Interviewer: The target is a bacterial CarboxypepD_reg-like domain-containing protein.

Target sequence: MRFKITFFISFFFCIFSAFGQRTLSGKTIDQFLESAIGITIFDKDTTKIGQSDLNGYFQIELPKETDTLIFAGVGYEWATIAVPKECKNLELVLFMASTYDFMSPKKVDRLRKKEFEKLSELHTQAFQKGIFKTEKPCAIRKFEPDFPELDKIRRQHKLTKKEIKTKFKELKIGDIIKVPTQTWSAYTNGTDFGCLITGMVIGKNKKKRGYNLIIKVTDNLCEKDKAIYNGNPVKIGDSITHNMKYFKIITE

Starting minibinder sequence: SIREIRDYLRELIIDLFSKNVNDEEIIFKIHKLYRQLLKAEDKEEFQELVDKILDLLEELEKKI

Predicted complex (target, then binder):
């Protein structure tokens, strides 16, 4: 009886796997119609499911219920693709994002949108040159700005350059301040804030990197997660250097 | 230069990923950080992202 039950369970898994899987193949190129290299393919849960070859070709196996893929290339704009169930050959143009050289978030997203609007023309050119096999894209893509949430958060917490300079002059050694910081989870998700740390100003400097406060941490309100500053955990008694450009200071 | 550092990191990342490394979480984090590096608002943010990427590449290399 146990042997028969084990056999039925194994048989059920085999049938389910055969019904629940599909093959998706395709090609990735850049905006110059050259093969895109170094492309990793993730599902929406960030599980790696495939990779393009040196000629930009890929072939992956995925559950039929999978409807979203992330094409992440080193030096490319990411493409989050809603993949129709009937799509078997996915041909993508991935835009190289090689030069924003300290541009504002608004300018970056404006330039990214301008390049994205060329997508239909580039796909047609790739088809006409025989690089793509299909004239119409298998999936419809929408432009997604990179900085909508960060820009909102920065506006809420932003100090002008004048305000930073004024506040830097006003702060004294011994002043107690609160600074927003990231938890590890917030940092990896691309948010600016996770929690607050409290500290005493123990130093001030203006270097090529901007207006900086040296803060001895006196309290840490990141109770369930580590406060991360410059990739390092922060605890009570530590000293951190806070660049006033990134986050406003909360005085009480 | 900023471009030279970006290009060097890109080559290092691609080379390391080609060595059949299978830490999906670190690989995804490196991709995300490099995406942020391309859009760094200033030199300080750029340098912080470079340092974080180098730390993760070192961690990933230990798993080869």
């Amino acid at each position: 009886m146990r042997f028969k039950i084990t056999f039925f369970i194994s048989f059920f898994f085999c049938i389910f796997s055969a019904f629940g899987q599909r093959t998706l193949s395709g090609k990735t190129i850049d905006q110059f119609l050259e093969s895109a290299i170094g492309i990793t393919i993730f599902d929406k849960d960030t599980t790696k499911i495939g990779q393009s070859d040196l000629n930009g070709y890929f072939q992956i196996e995925l559950p039929k219920e999978t409807d979203t893929l992330i094409f992440a290339g080193v030096g490319y704009e990411w493409a989050t693709i809603a993949v129709p169930k009937e799509c078997k050959n996915l041909e993508l143009v991935l835009f190289m994002a090689s030069t924003y050289d300290f541009m504002s978030p608004k300018k970056v997203d404006r330039l990214r949108k301008k390049e994205f609007e060329k997508l239909s023309e580039l796909h047609t050119q790739a088809f006409q040159k025989g690089i793509f096999k299909t004239e119409k894209p298998c999936a419809i893509r929408k432009f997604e700005p990179d900085f909508p949430e960060l820009d909102k958060i920065r506006r809420q917490h932003k100090l002008t350059k004048k305000e930073i300079k004024t506040k830097f002059k006003e702060l004294k050694i011994g002043d107690i301040i609160k600074v927003p910081t990231q938890t590890w989870s917030a940092y990896t998700n691309g948010t600016d804030f996770g929690c607050l740390i409290t500290g005493m100003v123990i130093g001030k400097n203006k270097k090529k990197r901007g207006y900086n406060l040296i803060i001895k941490v006196t309290d840490n309100l990141c109770e369930k997660d580590k406060a991360i500053y410059n990739g390092n955990p922060v605890k009570i008694g530590d000293s951190i250097t806070h660049n006033m450009k990134y986050f406003k200071i909360i005085t009480e | 230069s900023i471009r030279e550092i970006r290009d060097y990191l890109r080559e290092l990342i691609i080379d390391l990923f080609s060595k059949n490394v299978n830490d999906e979480e670190i690989i995804f984090k490196i991709h995300k950080l490099y995406r942020q590096l391309l859009k760094a608002e200033d030199k300080e943010e750029f340098q912080e992202l470079v340092d974080k990427i180098l730390d993760l590449l070192e961690e990933l290399e230990k798993k080869i």

Designer: All structures and binding changes here are computed predictions, not laboratory measurements.

Interviewer: What does E41V do? This binder loop glutamate rests on the target's P105 and forms a salt bridge with its R154.

Designer: Predicted binding is essentially unchanged, so the starting design remains the reference. Valine keeps P105 and also touches the target's W184. The salt bridge may be dispensable, or the new nonpolar contact may offset its loss.

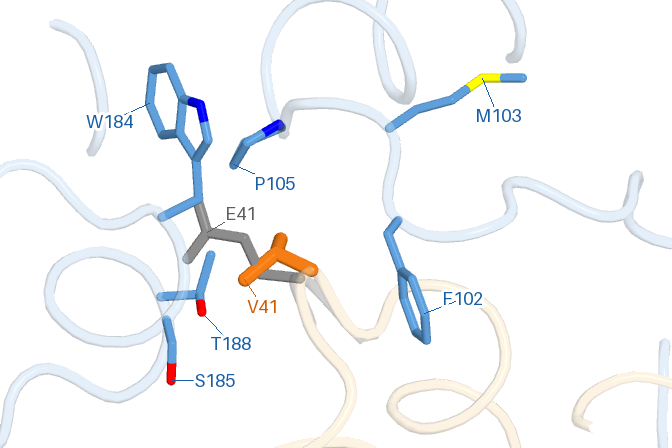
E41V near target P105 and W184, with the old side chain in gray, the new one in orange and target residues in blue. Only one of the repeated predictions is pictured each time, with dashes for its possible hydrogen bonds; the text goes by what most predictions agree on, which may be fewer bonds.

Interviewer: What about R35F+E44F? In the binder's second helix, R35 lies against the target's W78 and pairs with its D146. E44, in the third helix, has no steady contact.

Designer: The modelled interaction gets weaker, and no reliable pose emerges. Phenylalanine cannot replace arginine's salt bridge, which may matter, but either mutation could be responsible.

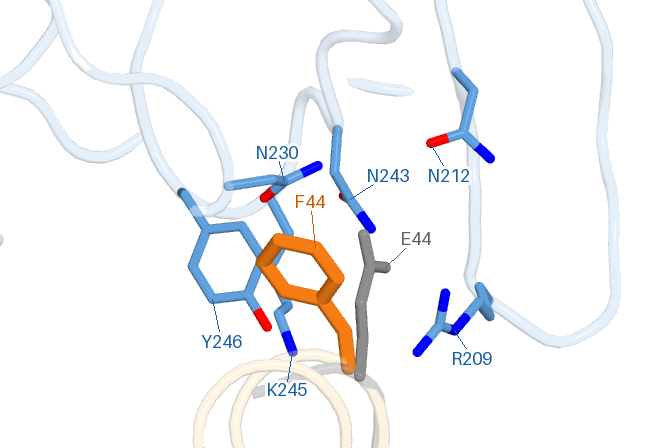
E44F, overlaid on the earlier pose, near target K245 and Y246.

Interviewer: And Y34W? This second-helix tyrosine sits against the target's V74 and G75.

Designer: It is predicted to be harmful, leaving the binder's placement uncertain. The larger indole ring may not fit so close to that target loop.

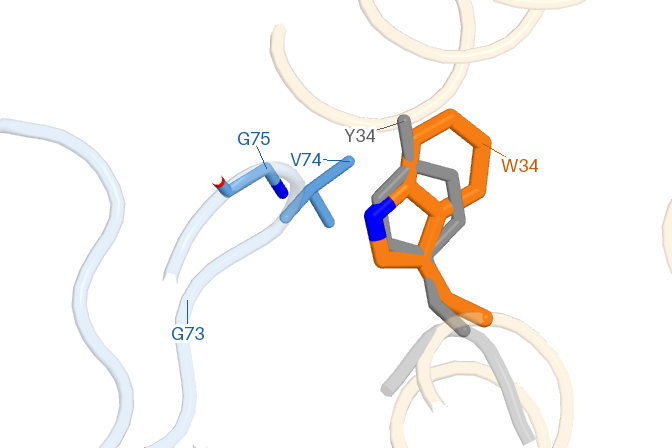
Y34W beside target G73, V74 and G75.

Interviewer: Binder I27, also in the second helix, only grazes the target's F42. How does I27A fare?

Designer: Predicted binding is reduced, with no dependable pose. So light a contact hardly explains that, though isoleucine might also support the binder's own helical packing.

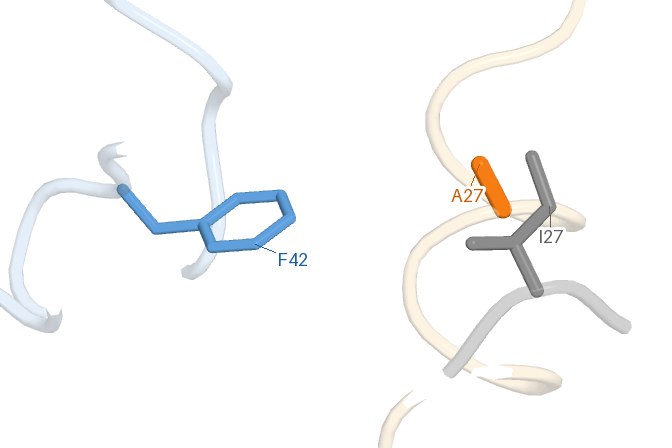
I27A beside target F42.

Interviewer: What happens with E24S? The glutamate, near the start of the second helix, leans on the target's K48.

Designer: The modelled interaction gets much stronger, and this variant becomes the reference. Serine nestles against the target's T47 and hydrogen-bonds to the backbone of K48, while binder R6 picks up target T99. A short polar residue probably suits this loop because it can approach the backbone closely.

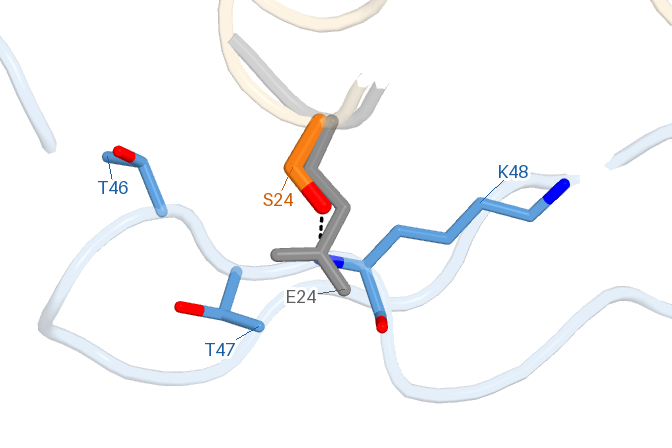
E24S beside target T46, T47 and K48.

Interviewer: With S24 in place, how about N22T+E48D? Binder N22 is a loop residue with no lasting contact, and E48, in the third helix, hydrogen-bonds to the target's Y246.

Designer: The pair is predicted to be harmful. Neither new residue holds a contact, and binder H31 loses the target's W78. Aspartate may be too short to reach Y246, although the threonine could contribute too.

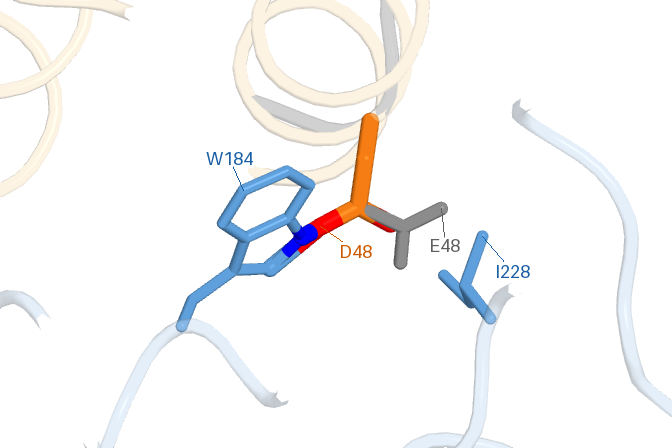
E48D with target W184 and I228.

Interviewer: Take I13V+R35N. In the first helix, I13 touches the target's V74. R35 now contacts the target's W78, pairs with D146 and hydrogen-bonds to the backbone of N189 and G190, though it lies near the like-charged R112.

Designer: Predicted binding is reduced. Valine keeps V74, but asparagine only brushes the target around W78 and D146. New contacts from binder D42 and F46 do not make up the difference. Losing arginine's reach and charge is a plausible cause, but the valine's effect cannot be separated out.

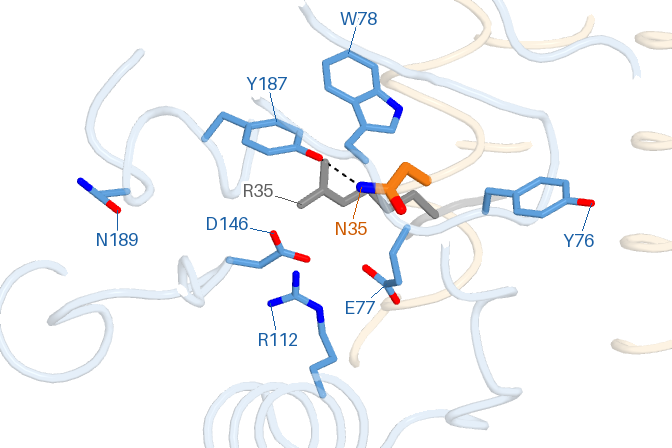
R35N near target W78, R112 and D146.

Interviewer: And R10V? This first-helix arginine lies on the target's V74 and hydrogen-bonds to its backbone.

Designer: That weakens the modelled interaction. Valine still touches V74, but its side chain cannot donate a hydrogen bond. Despite some gains elsewhere, binder I14, H31 and Y34 also lose contacts, suggesting that arginine helps seat the binder on this loop.

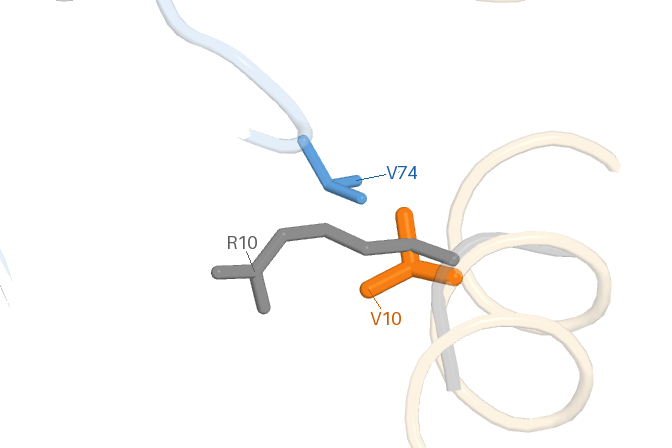
R10V beside target V74.

Interviewer: What does K39F do? Late in the second helix, the lysine touches the target's Y100, V108 and F147 and forms a salt bridge with its D146.

Designer: It is predicted to be harmful. The binder shifts, and phenylalanine keeps most of those neighbours but loses F147 and the salt bridge. A positive charge appears to suit the site beside D146 better than a ring.

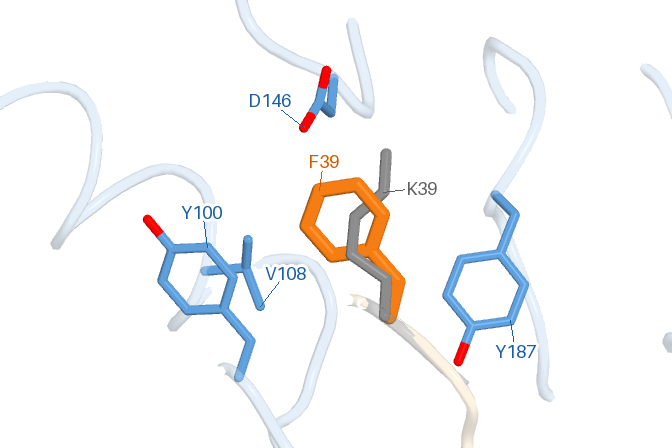
K39F among target Y100, V108 and D146.

Interviewer: How about F28Y+E44A? In the second helix, F28 sits among the target's F42, T46, W78 and Y187. Binder E44 now pairs with target K245.

Designer: The modelled interaction gets weaker. The pose moves, tyrosine loses Y187 and alanine makes no steady contact. Either a hydroxyl in a largely aromatic patch or the missing salt bridge could account for it.

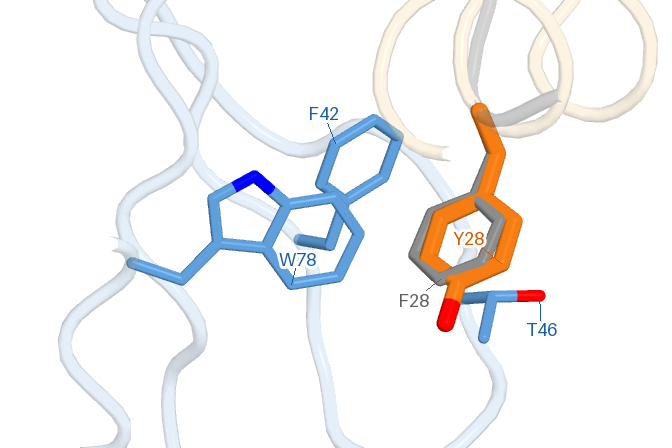
F28Y against target F42, T46 and W78.

Interviewer: And E25P+E45K? These glutamates, in the second and third helices, have no stable contact with the target.

Designer: Together they reduce predicted binding. The binder moves so that K45 and Q36 reach the target's Y187, while binder H31, Y34 and K39 give up target W78, G75 and F147, respectively. Gains at the edge may come at the centre's expense, though neither mutation is isolated.

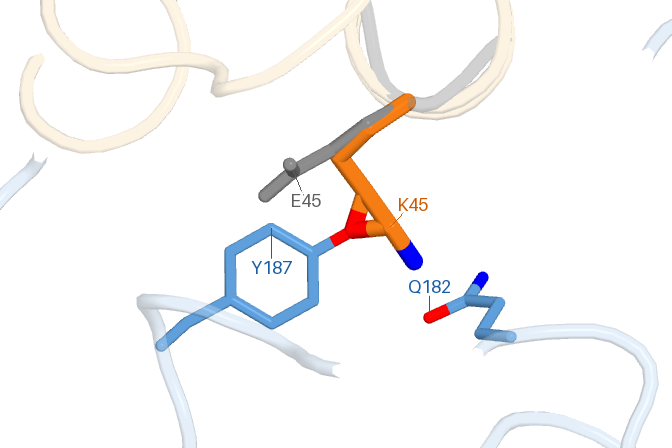
E45K near target Q182 and Y187.

Interviewer: Binder L38, in the second helix, rests on the target's G75. What comes of L38W?

Designer: A weaker modelled interaction. Tryptophan lies against the target's A97, S98 and T99 instead, the pose shifts, and binder R6 loses T99. The bulky ring probably fits only by displacing the binder.

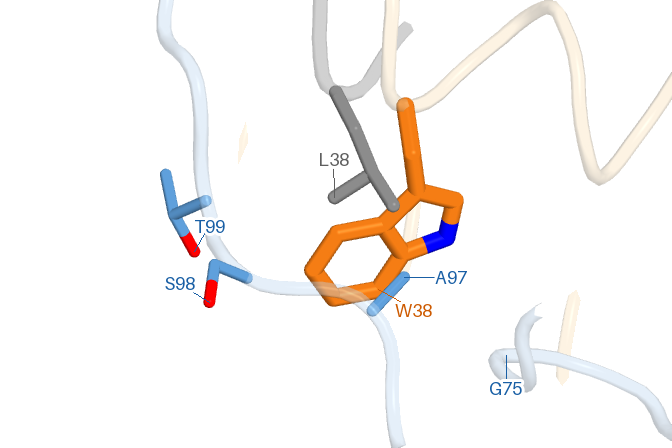
L38W near target G75, A97, S98 and T99.

Interviewer: What about F28Q, replacing the ring that contacts the target's F42, T46, W78 and Y187?

Designer: Predicted binding is greatly reduced, and no convincing pose remains. As a single mutation, it points directly to F28's importance. A flexible polar amide presumably cannot cover that aromatic patch as a phenyl ring does.

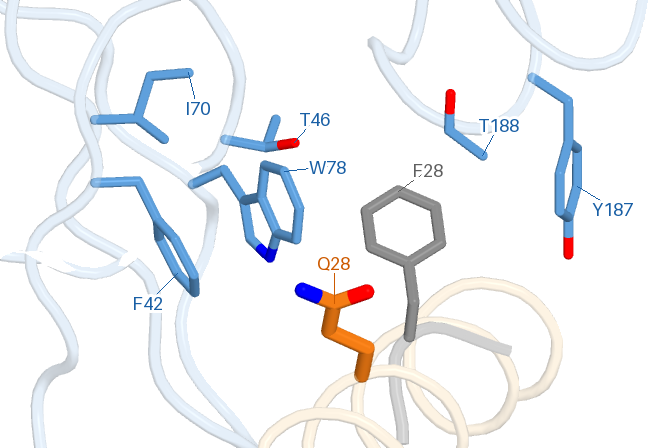
F28Q with target F42, T46, W78 and Y187.

Interviewer: And F28E+Q36E? That changes the same ring, plus a second-helix glutamine without a steady contact.

Designer: The modelled interaction gets much weaker, again without a trustworthy pose. Burying a charge among aromatic residues is usually costly, which fits the F28Q result, although Q36E may add its own effect.

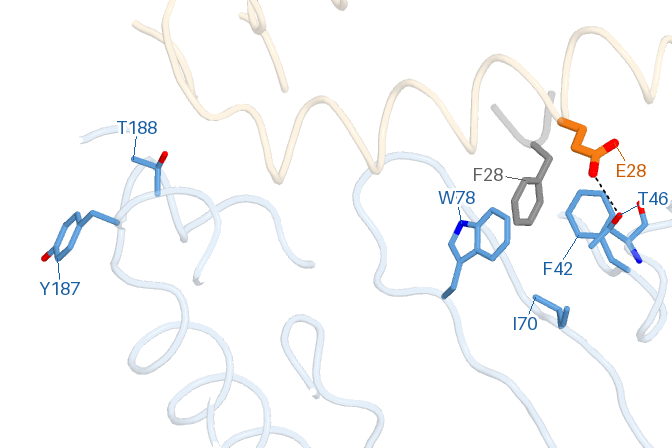
F28E with target F42, T46, W78 and Y187.

Interviewer: How does V21P+A40V fare? These residues occupy the binder's loops on either side of the second helix. V21 skims the target's K48, and A40 skims its F102.

Designer: Predicted binding is improved, making this variant the reference. In a shifted pose, P21's backbone and binder N20 hydrogen-bond to target K48, and V40 meets target Y187. Binder F17 gains a backbone hydrogen bond to target Q51, while binder I2, I14 and K32 lose contacts. Proline may stiffen its loop in a useful shape and valine adds nonpolar surface, but the credit belongs to the pair.

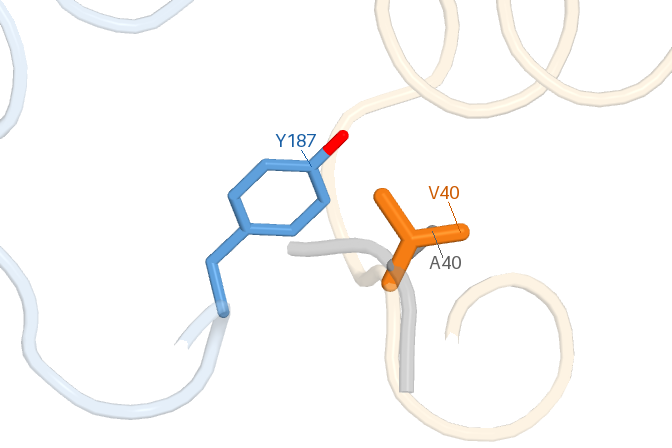
A40V beside target Y187.

Interviewer: On that reference, what does L38N+L49Y do? L38 now only lightly touches the target's G75, A97 and T99, and L49, in the third helix, has no regular contact.

Designer: The combination is predicted to be harmful. Asparagine makes only faint contact, tyrosine nothing steady, and binder R35 ends up near the target's positive R112. The contacts explain little, though replacing the leucines might disturb the binder's fold.

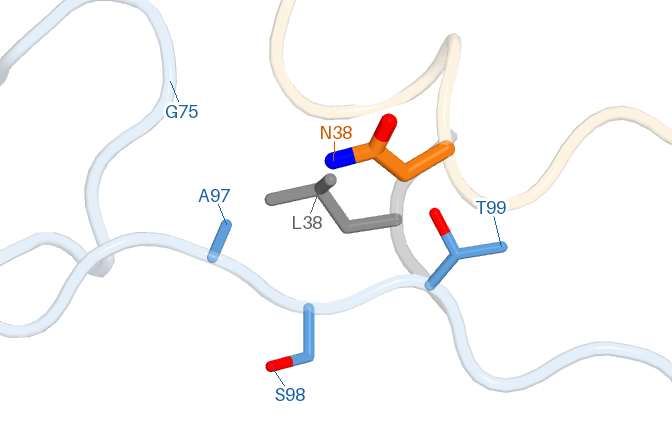
L38N near target G75, A97, S98 and T99.

Interviewer: And F17Y+E45D? In the first helix, F17 touches the target's V74 and bonds through its backbone to Q51. Binder E45 just brushes target Y187.

Designer: Predicted binding falls sharply. The pose shifts, tyrosine merely grazes the target's T40, and binder N20 and P21 lose their hydrogen bonds to target K48. Aspartate bonds to target Y246, and binder I2, K32 and L38 regain contacts. The lost bonds to K48 and Q51 probably matter more, but I cannot assign that to either mutation.

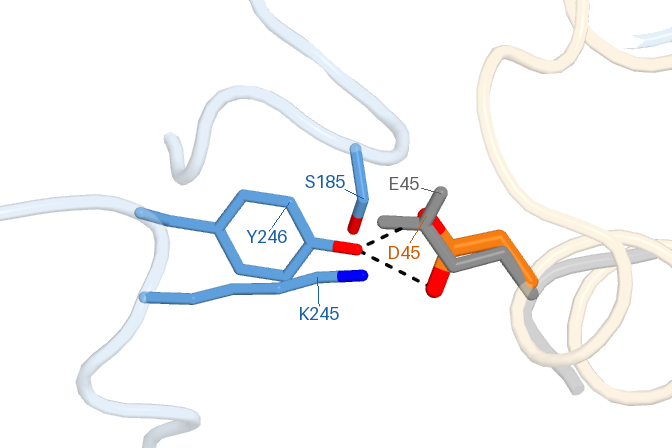
E45D near target S185, K245 and Y246.

Interviewer: Which design comes out best overall?

Designer: The one carrying V21P+E24S+A40V. Its modelled interaction is much stronger than the starting design's, and its interface is predicted with confidence.

Final sequence: SIREIRDYLRELIIDLFSKNPNDSEIIFKIHKLYRQLLKVEDKEEFQELVDKILDLLEELEKKI

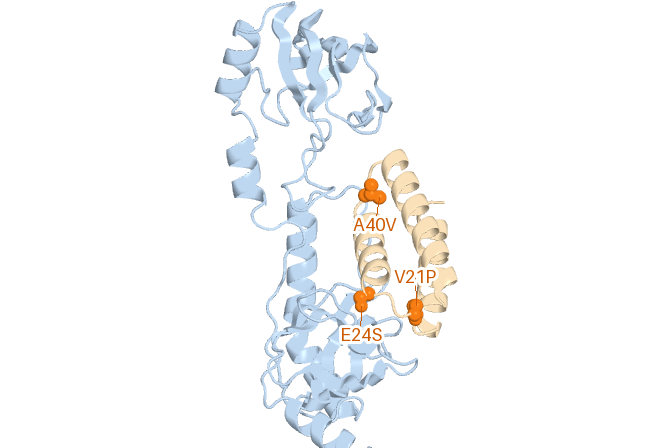
The final complex, with the target in pale blue, the binder in pale orange and side chains that differ from the start as orange spheres.

Interviewer: What does this target want from a binder?

Designer: The predictions favor a helix that places phenylalanine at position 28 against the target's F42, T46 and W78, with isoleucine beside it at 27. Binder H31 lies in the same patch and hydrogen-bonds to target T40, though no variant tests it. Binder R10, I13, F17 and Y34 gather around target V74, with arginine bonding to its backbone. Long positive side chains at 35 and 39 suit target D146.

At the target's T47 and K48, a small hydrogen-bonding serine at 24 gives the clearest predicted gain. Proline at 21 and valine at 40 are favored together.

The predictions argue against polar or charged replacements for F28, tryptophan at 34 or 38, trimming I27, and giving up R10's hydrogen bond or K39's charge. New contacts at the rim are no guarantee of better predicted binding, especially when established ones are lost along the way.